The binder covered a patch of a thioredoxin from Nitrospirota where two helical stretches, rich in acidic side chains, lay beside a strand bearing lysine and phenylalanine.

Target sequence: MIPEATDHSFDRIIENSPTPVLVEFWSPTCRNCRALLYELDRLSEERGDEIAIYKMDVTENYQIPAEYEISSLPALALFSKGKFVQFIGGMGKKSAIESAVQKALALRERSGRHFITDRTK

Starting binder, a 63-residue helical miniprotein: RLEEIYRRIAEPFAGGEAAKQDGKRYARRYVAGELSADEVIEKAAEVSPELREEIIRIIRELQ

In silico complex, binder last:
Amino acid sequence: MIPEATDHSFDRIIENSPTPVLVEFWSPTCRNCRALLYELDRLSEERGDEIAIYKMDVTENYQIPAEYEISSLPALALFSKGKFVQFIGGMGKKSAIESAVQKALALRERSGRHFITDRTK
Amino acid sequence: RLEEIYRRIAEPFAGGEAAKQDGKRYARRYVAGELSADEVIEKAAEVSPELREEIIRIIRELQ
């Protein structure tokens, strides 16, 4: 169910998506990665119209994983409106993932209508 | 070449961690010939003024 992203398709996927995008960096031999993919498949079934979910196999793709400095698996990256938002941590069941994504997107929208630098920081 | 650009973007940059990642992606696409200088500058400006200025400096130095 969850489609693949590759070094060649990644930029198009991120830039052309009308919804936020989740990308799981994974490998076939990683059990925790496969468990996360199972939860993401559930999320896609329930909210596929609101969020696009992809997987990238780090044994077959090298450029994008290196660019995002992927050093441990699984890693789950969130993108919105063609821009990187953050890595999603603390992943467990589908509902925890969903809550973390919704929180991350809400913080981005509240903190910046134009994504400008906060001069108090 | 690309590693050098990534290092420069990662140095003191006021735009935050997310802007650094987008900057790396735009620079990669410029070096690969997928985006023109004008296109990459426009995309960087949509992220932040700081990223736009840094991208302009990088492009100028690569030419």

All structures and changes in binding described here were predictions of a computational model, and none was observed experimentally.

The binder's second helix supplied most of the starting interface. Its Gln21 and Asp22 lay against the target's Phe84, while its Lys24, Arg25, Arg28 and Arg29 formed salt bridges across the target's Asp11, Glu15, Glu67 and Glu69. Each step swapped residues in the best binder so far, the current lead, and was judged against it.

The first step, Asp22 to Tyr in the second helix, was expected to reduce affinity sharply. The aspartate had rested against the target's Lys83 and Phe84 and hydrogen-bonded to the Phe84 backbone. With tyrosine, the model could not place the binder reliably, perhaps because the ring was too bulky there.

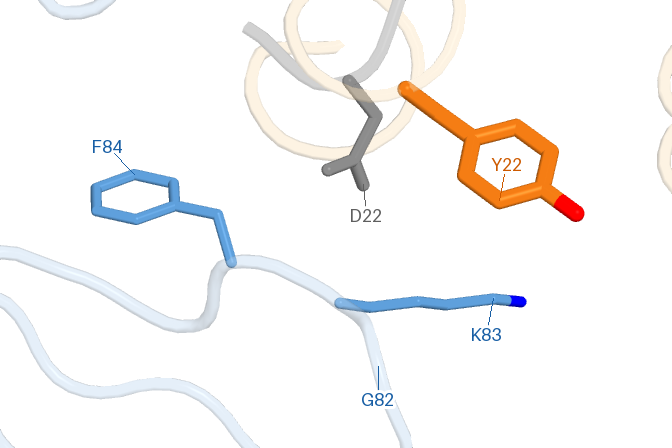
Asp22 to Tyr beside the target's Gly82, Lys83 and Phe84, with the old side chain gray, the new one orange and target residues blue. These views use one predicted model apiece and draw its polar contacts as dashes; only those that persist from model to model count as bonds in the text.

Tyr26 to Lys, on the same helix, was a predicted loss. The tyrosine had only grazed the target's Gly82, yet the variant had no dependable pose. So light a contact hardly explained this, though the ring may have supported the binder's own fold.

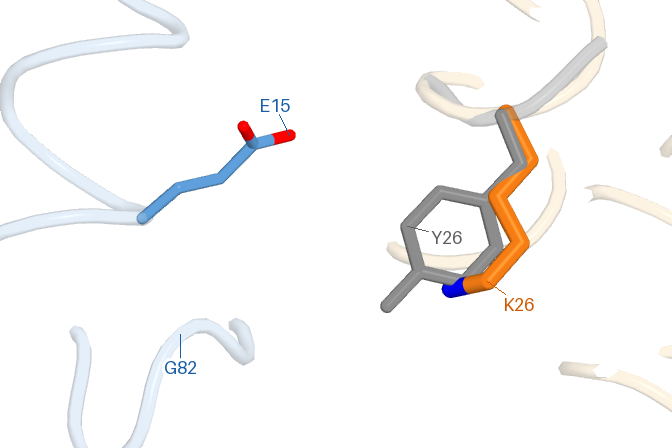
Tyr26 to Lys near the target's Glu15 and Gly82.

Gly16 to Tyr, in the loop before the second helix, was expected to enhance affinity greatly. Glycine had made no lasting contact, whereas tyrosine lay against the target's Arg119, plausibly because an aromatic face suits arginine's flat, charged end. The binder also shifted, giving up the contacts of its Tyr6 with the target's Glu67 and the packing of its Arg25 on the target's Phe10. This variant became the current lead.

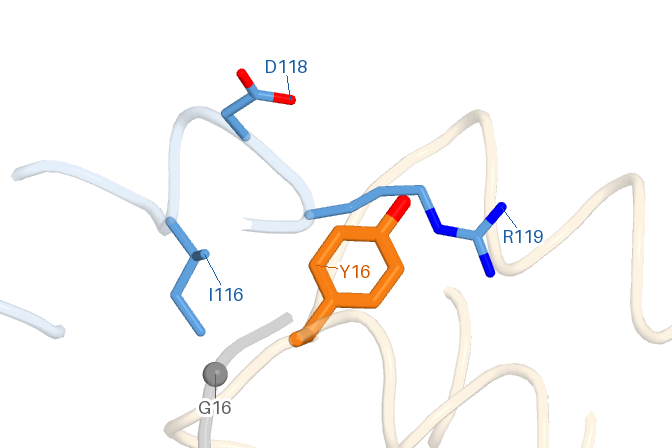
Gly16 to Tyr with the target's Ile116, Asp118 and Arg119.

Lys20 to Arg, in the second helix, was predicted to bind better and was carried forward. Lysine had only brushed the target's Glu69, but arginine formed a salt bridge with it. Since the charge was unchanged, arginine's longer reach and broader hydrogen-bonding group probably made the difference.

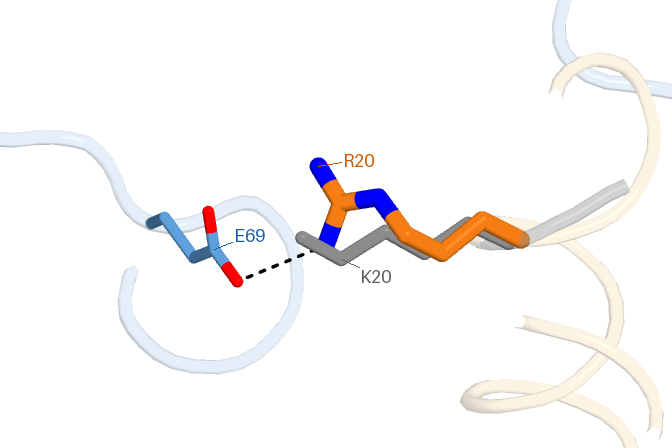
Lys20 to Arg facing the target's Glu69.

Ala18 to Lys left predicted affinity about the same. Alanine had sat at the fringe of the target's Phe84, and lysine reached out to hydrogen-bond with the target's Ser111. That bond apparently added little, and the swap was not kept.

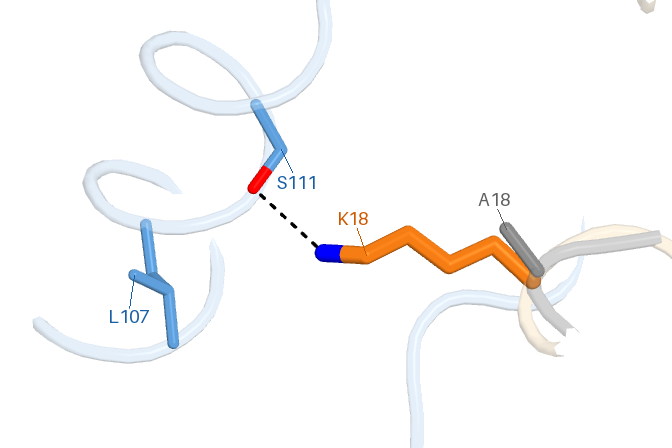
Ala18 to Lys near the target's Leu107 and Ser111.

The next step paired Gln21 to Phe with Glu42 to Arg, for a predicted gain. Glutamine had lain against the target's Tyr68 and Phe84, and phenylalanine extended that packing to Glu69 and Phe87, a good chemical match for an aromatic patch. Position 42, in the third helix, stayed clear of the target, while the binder's Arg25 picked up a salt bridge with the target's Asp11, as in the starting design. The ring was the likelier cause, though neither swap was tried alone. Both entered the current lead.

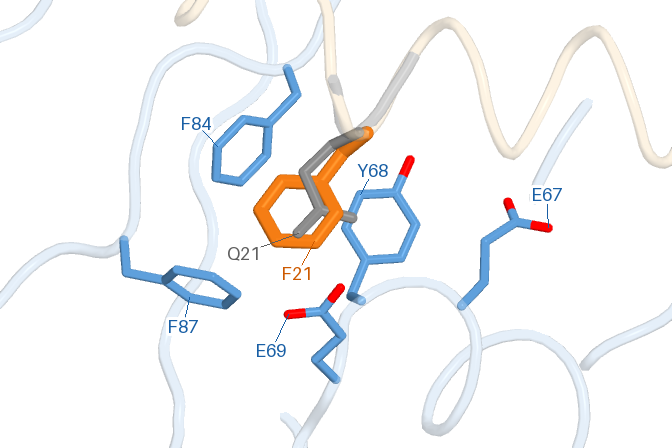
Gln21 to Phe among the target's Tyr68, Glu69, Phe84 and Phe87.

Glu11 to Phe, in the first helix, together with Val47 to Ala, in the third, was expected to hurt badly. Neither position held a steady target contact in the current lead or the variant. The binder nevertheless moved: its Asp22 and Arg25 gained hydrogen bonds to the target's Tyr68, and its Lys24 lost one to the backbone of the target's Glu67. Altered packing within the binder was a possible cause.

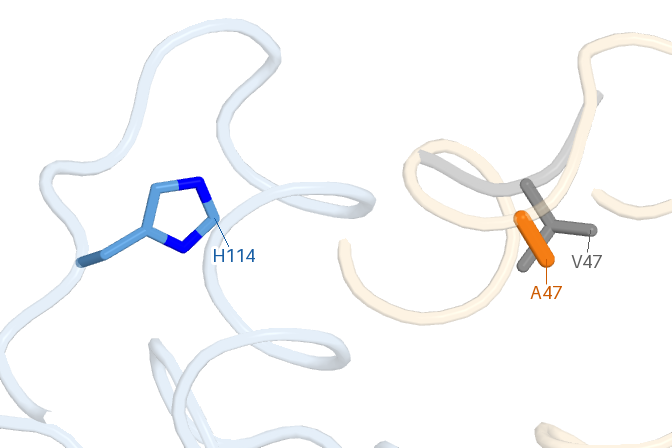
Val47 to Ala near the target's His114.

Glu46 to His, in the third helix, brought a large predicted loss. Glutamate had leaned on the target's Lys83 and formed a salt bridge with it, while histidine scarcely reached it. Added packing of the binder's Asp22 on the target's Phe84 did not compensate, suggesting that the negative charge mattered.

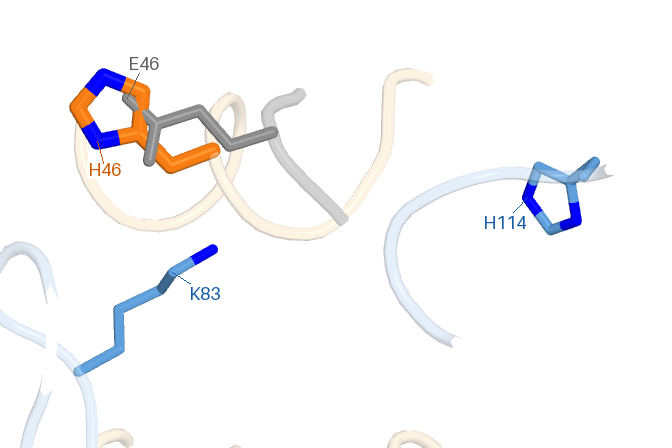
Glu46 to His with the target's Lys83 and His114.

Gly15 to Leu with Lys43 to His was predicted to be tolerated, without advantage. Leucine, at the end of the first helix, lost glycine's faint contact with the target's Arg119. Histidine, in the third helix, exchanged a salt bridge with the target's Glu15 for a glancing contact with its Lys83. New hydrogen bonds, from the binder's Arg25 backbone and Tyr26 to the target's Glu67 and Lys83 respectively, may have offset this. The current lead stood.

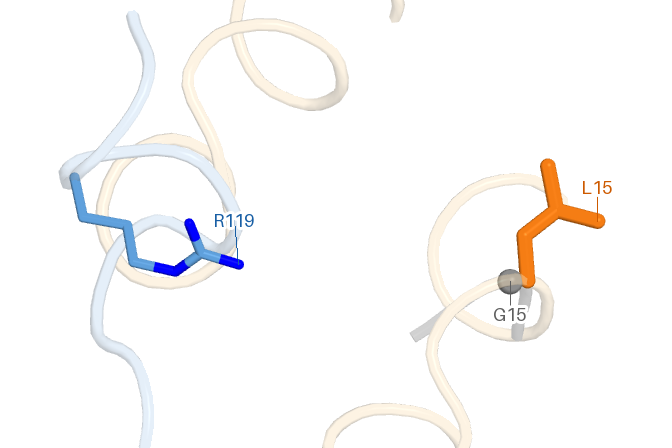
Gly15 to Leu near the target's Arg119.

Asp22 to Gln was predicted to bind far worse. Glutamine still lay against the target's Lys83, but the hydrogen bond to the Phe84 backbone was gone, along with the negative charge. A new backbone hydrogen bond between the binder's Gly15 and the target's Thr120 did not make up for the change.

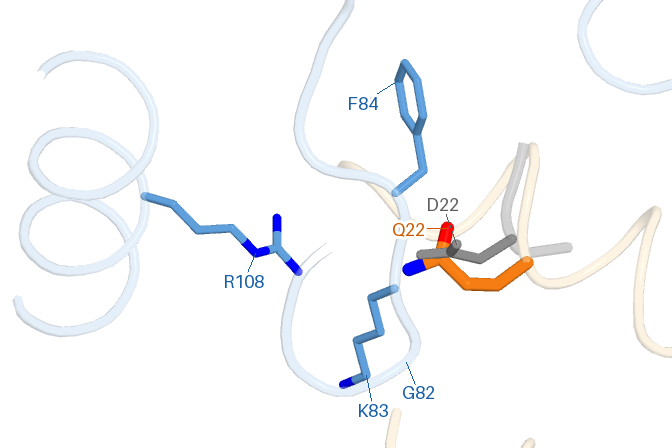
Asp22 to Gln beside the target's Gly82, Lys83 and Phe84.

Combining Asp22 to Trp with Arg29 to Gln was predicted to be highly damaging. No trustworthy pose emerged. The pair put a large ring where aspartate had met the target's strand, and removed the arginine that had formed a salt bridge with the target's Asp11. Either could have contributed.

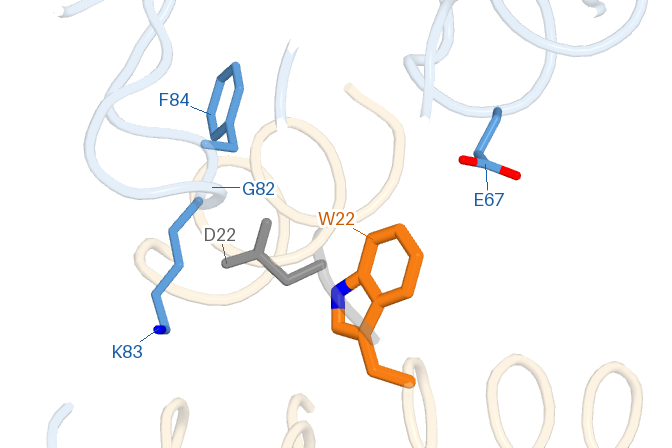
Asp22 to Trp, laid onto the earlier design's pose, with the target's Gly82, Lys83 and Phe84.

Glu11 to Arg with Glu17 to Arg made no real difference to predicted binding and was set aside. The binder's Glu17, early in the second helix, had only skimmed the target's Asp118, and neither arginine found a steady partner. Charge at these outlying positions seemed to matter little.

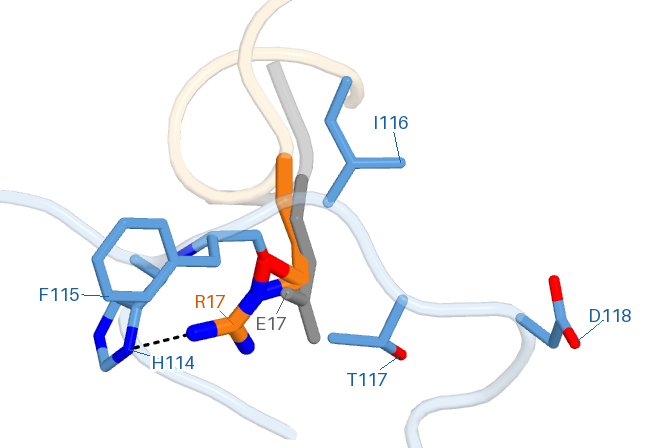
Glu17 to Arg near the target's Ile116, Thr117 and Asp118.

Pro12 to Glu, in the first helix, was expected to reduce affinity severely. Neither residue engaged the target, so direct contacts offered no explanation. Again the binder's Lys24 lost its hydrogen bond to the target's Glu67 backbone, while its Asp22 and Arg25 bonded to the target's Tyr68. Proline's rigidity may have helped shape the approach to the loop carrying the binder's Tyr16.

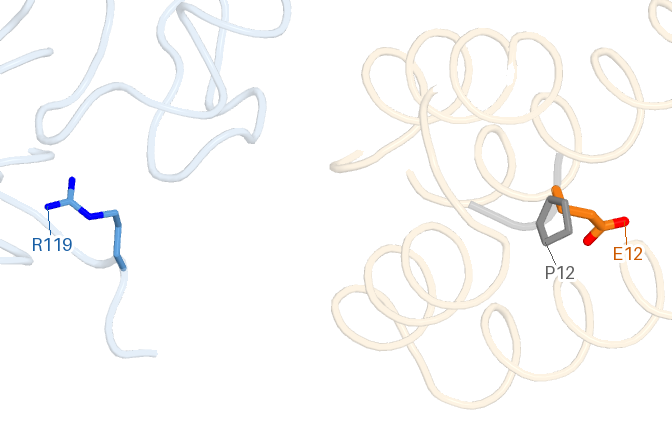
Pro12 to Glu near the target's Arg119.

Arg25 to Gln with Tyr26 to Met produced a steep predicted loss. In the current lead, the arginine lay against the target's Phe10, Ile14, Glu15 and Glu67, formed salt bridges with Asp11 and Glu15, and hydrogen-bonded to the Gly82 backbone. Shorter, neutral glutamine managed only a hydrogen bond to Asp11. Methionine lost tyrosine's slight contact with the target's Lys83. Losing the arginine's network looked the larger cost, but the swaps were not separated.

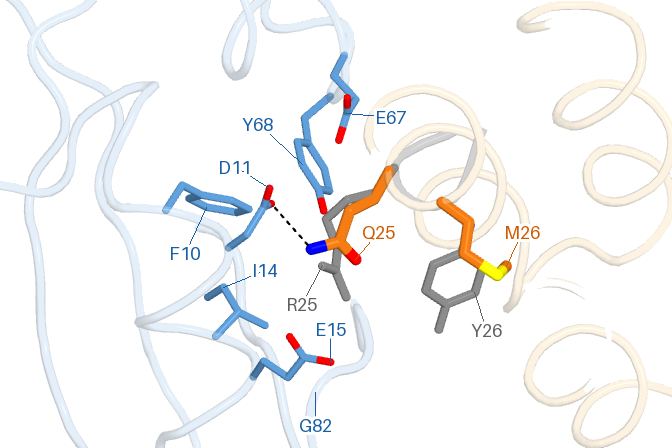
Arg25 to Gln and Tyr26 to Met with the target's Phe10, Asp11, Ile14, Glu15, Glu67 and Gly82.

Asp22 to Glu was expected to hurt greatly. Glutamate kept the charge and the hydrogen bond to the target's Phe84 backbone, but it packed on Phe84 instead of Lys83 and also bonded to the target's Tyr68. The binder's neighboring Arg25 traded its hydrogen bond to the target's Gly82 backbone for one to Tyr68. Every replacement tried at position 22 was larger than aspartate, which suggested that a short side chain was needed as well as suitable chemistry.

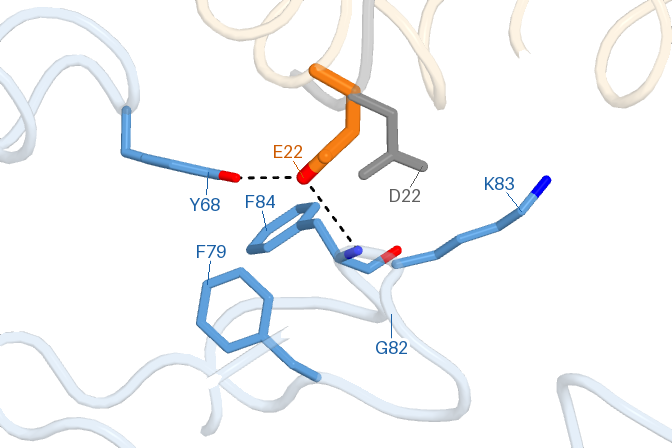
Asp22 to Glu with the target's Tyr68, Gly82, Lys83 and Phe84.

Glu34 to Asp, in the loop after the second helix, was predicted to be neutral. The shorter side chain withdrew a negative charge from the vicinity of the target's Asp11, but that repulsion had apparently cost little. The current lead kept glutamate.

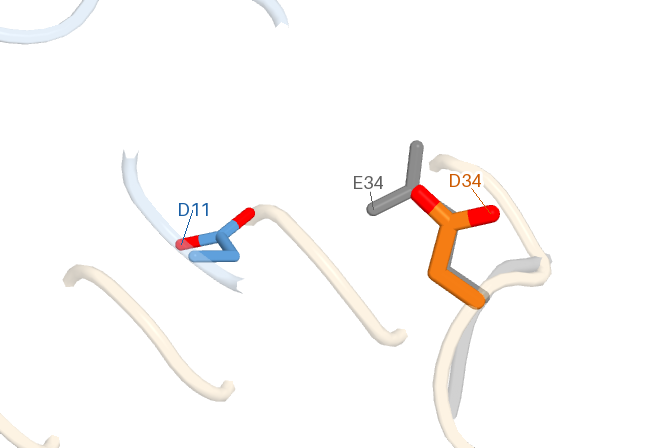
Glu34 to Asp near the target's Asp11.

With Glu50 to Gln, in the fourth helix, expected affinity was essentially unchanged. Neither side chain made lasting contact with the target, and the swap was dropped.

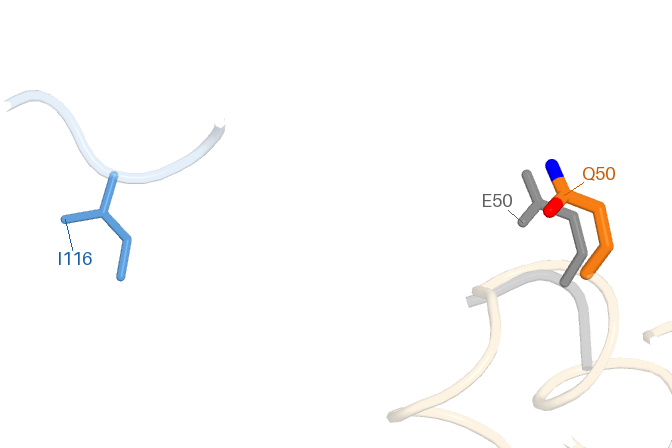
Glu50 to Gln near the target's Ile116.

Phe21 to Tyr was predicted to bind much worse. Tyrosine packed against the same target residues, Tyr68, Glu69, Phe84 and Phe87, so the contacts did not account for the result. Possibly the added hydroxyl was crowded, or buried without a hydrogen-bonding partner.

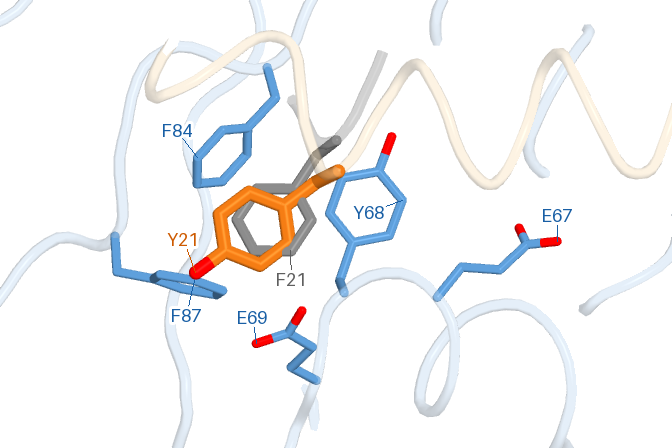
Phe21 to Tyr among the target's Tyr68, Glu69, Phe84 and Phe87.

Pro12 to Asp with Phe21 to Met was a large predicted loss. Methionine retained the target's Tyr68, Glu69 and Phe84 but fell short of Phe87, and aspartate, like proline, made no steady contact. The binder shifted, breaking the salt bridge between its Glu46 and the target's Lys83. Both positions had been sensitive to single swaps, so neither could be blamed alone.

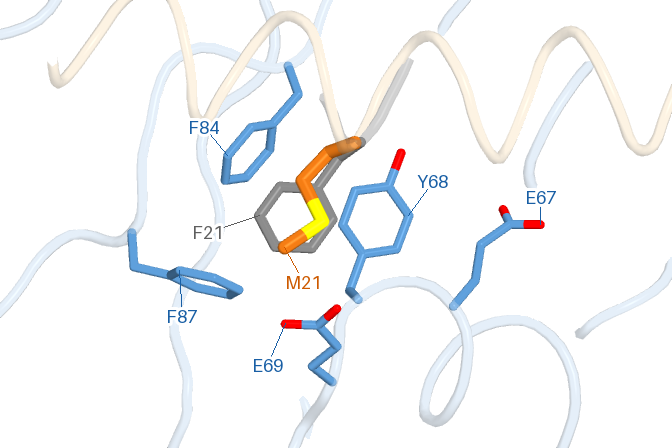
Phe21 to Met among the target's Tyr68, Glu69, Phe84 and Phe87.

The best design overall carried Gly16 to Tyr, Lys20 to Arg, Gln21 to Phe and Glu42 to Arg. It was predicted to bind far better than the starting binder, with a confidently modelled interface.

Final sequence: RLEEIYRRIAEPFAGYEAARFDGKRYARRYVAGELSADEVIRKAAEVSPELREEIIRIIRELQ

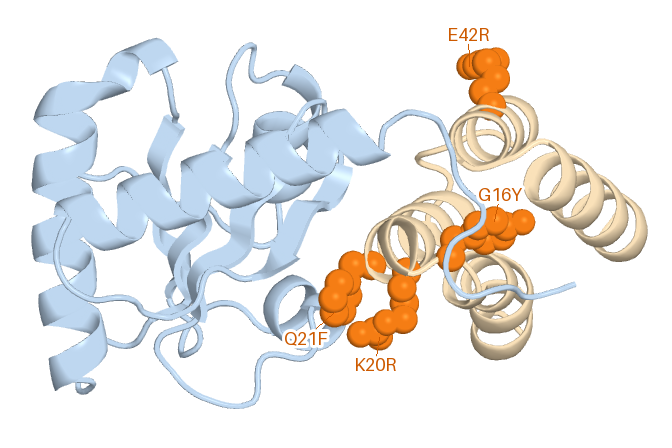
The final complex, with the target pale blue, the binder pale orange and side chains that differ from the start as orange spheres.

Against this target, the predictions favored a helix presenting positive side chains to the acidic patch. The binder's Arg25 sat centrally, engaging the target's Asp11, Glu15 and Gly82 backbone, with the binder's Arg20, Lys24, Arg28 and Arg29 covering the target's Glu69, Glu67 and Asp11. They also favored phenylalanine at binder position 21 against the target's Tyr68, Phe84 and Phe87, and tyrosine at 16 against the target's Arg119. Around the target's Lys83 they preferred acids: a short aspartate at 22, bonded to the Phe84 backbone, and glutamate at 46.

The predictions argued against enlarging position 22, adding a hydroxyl to the ring at 21, or replacing Glu46 with histidine. They also disfavored an acid in place of the binder's Pro12 and lysine in place of its Tyr26, although those residues had little or no contact with the target. Adjusting the binder's outlying positions 18, 34 and 50 brought no predicted benefit.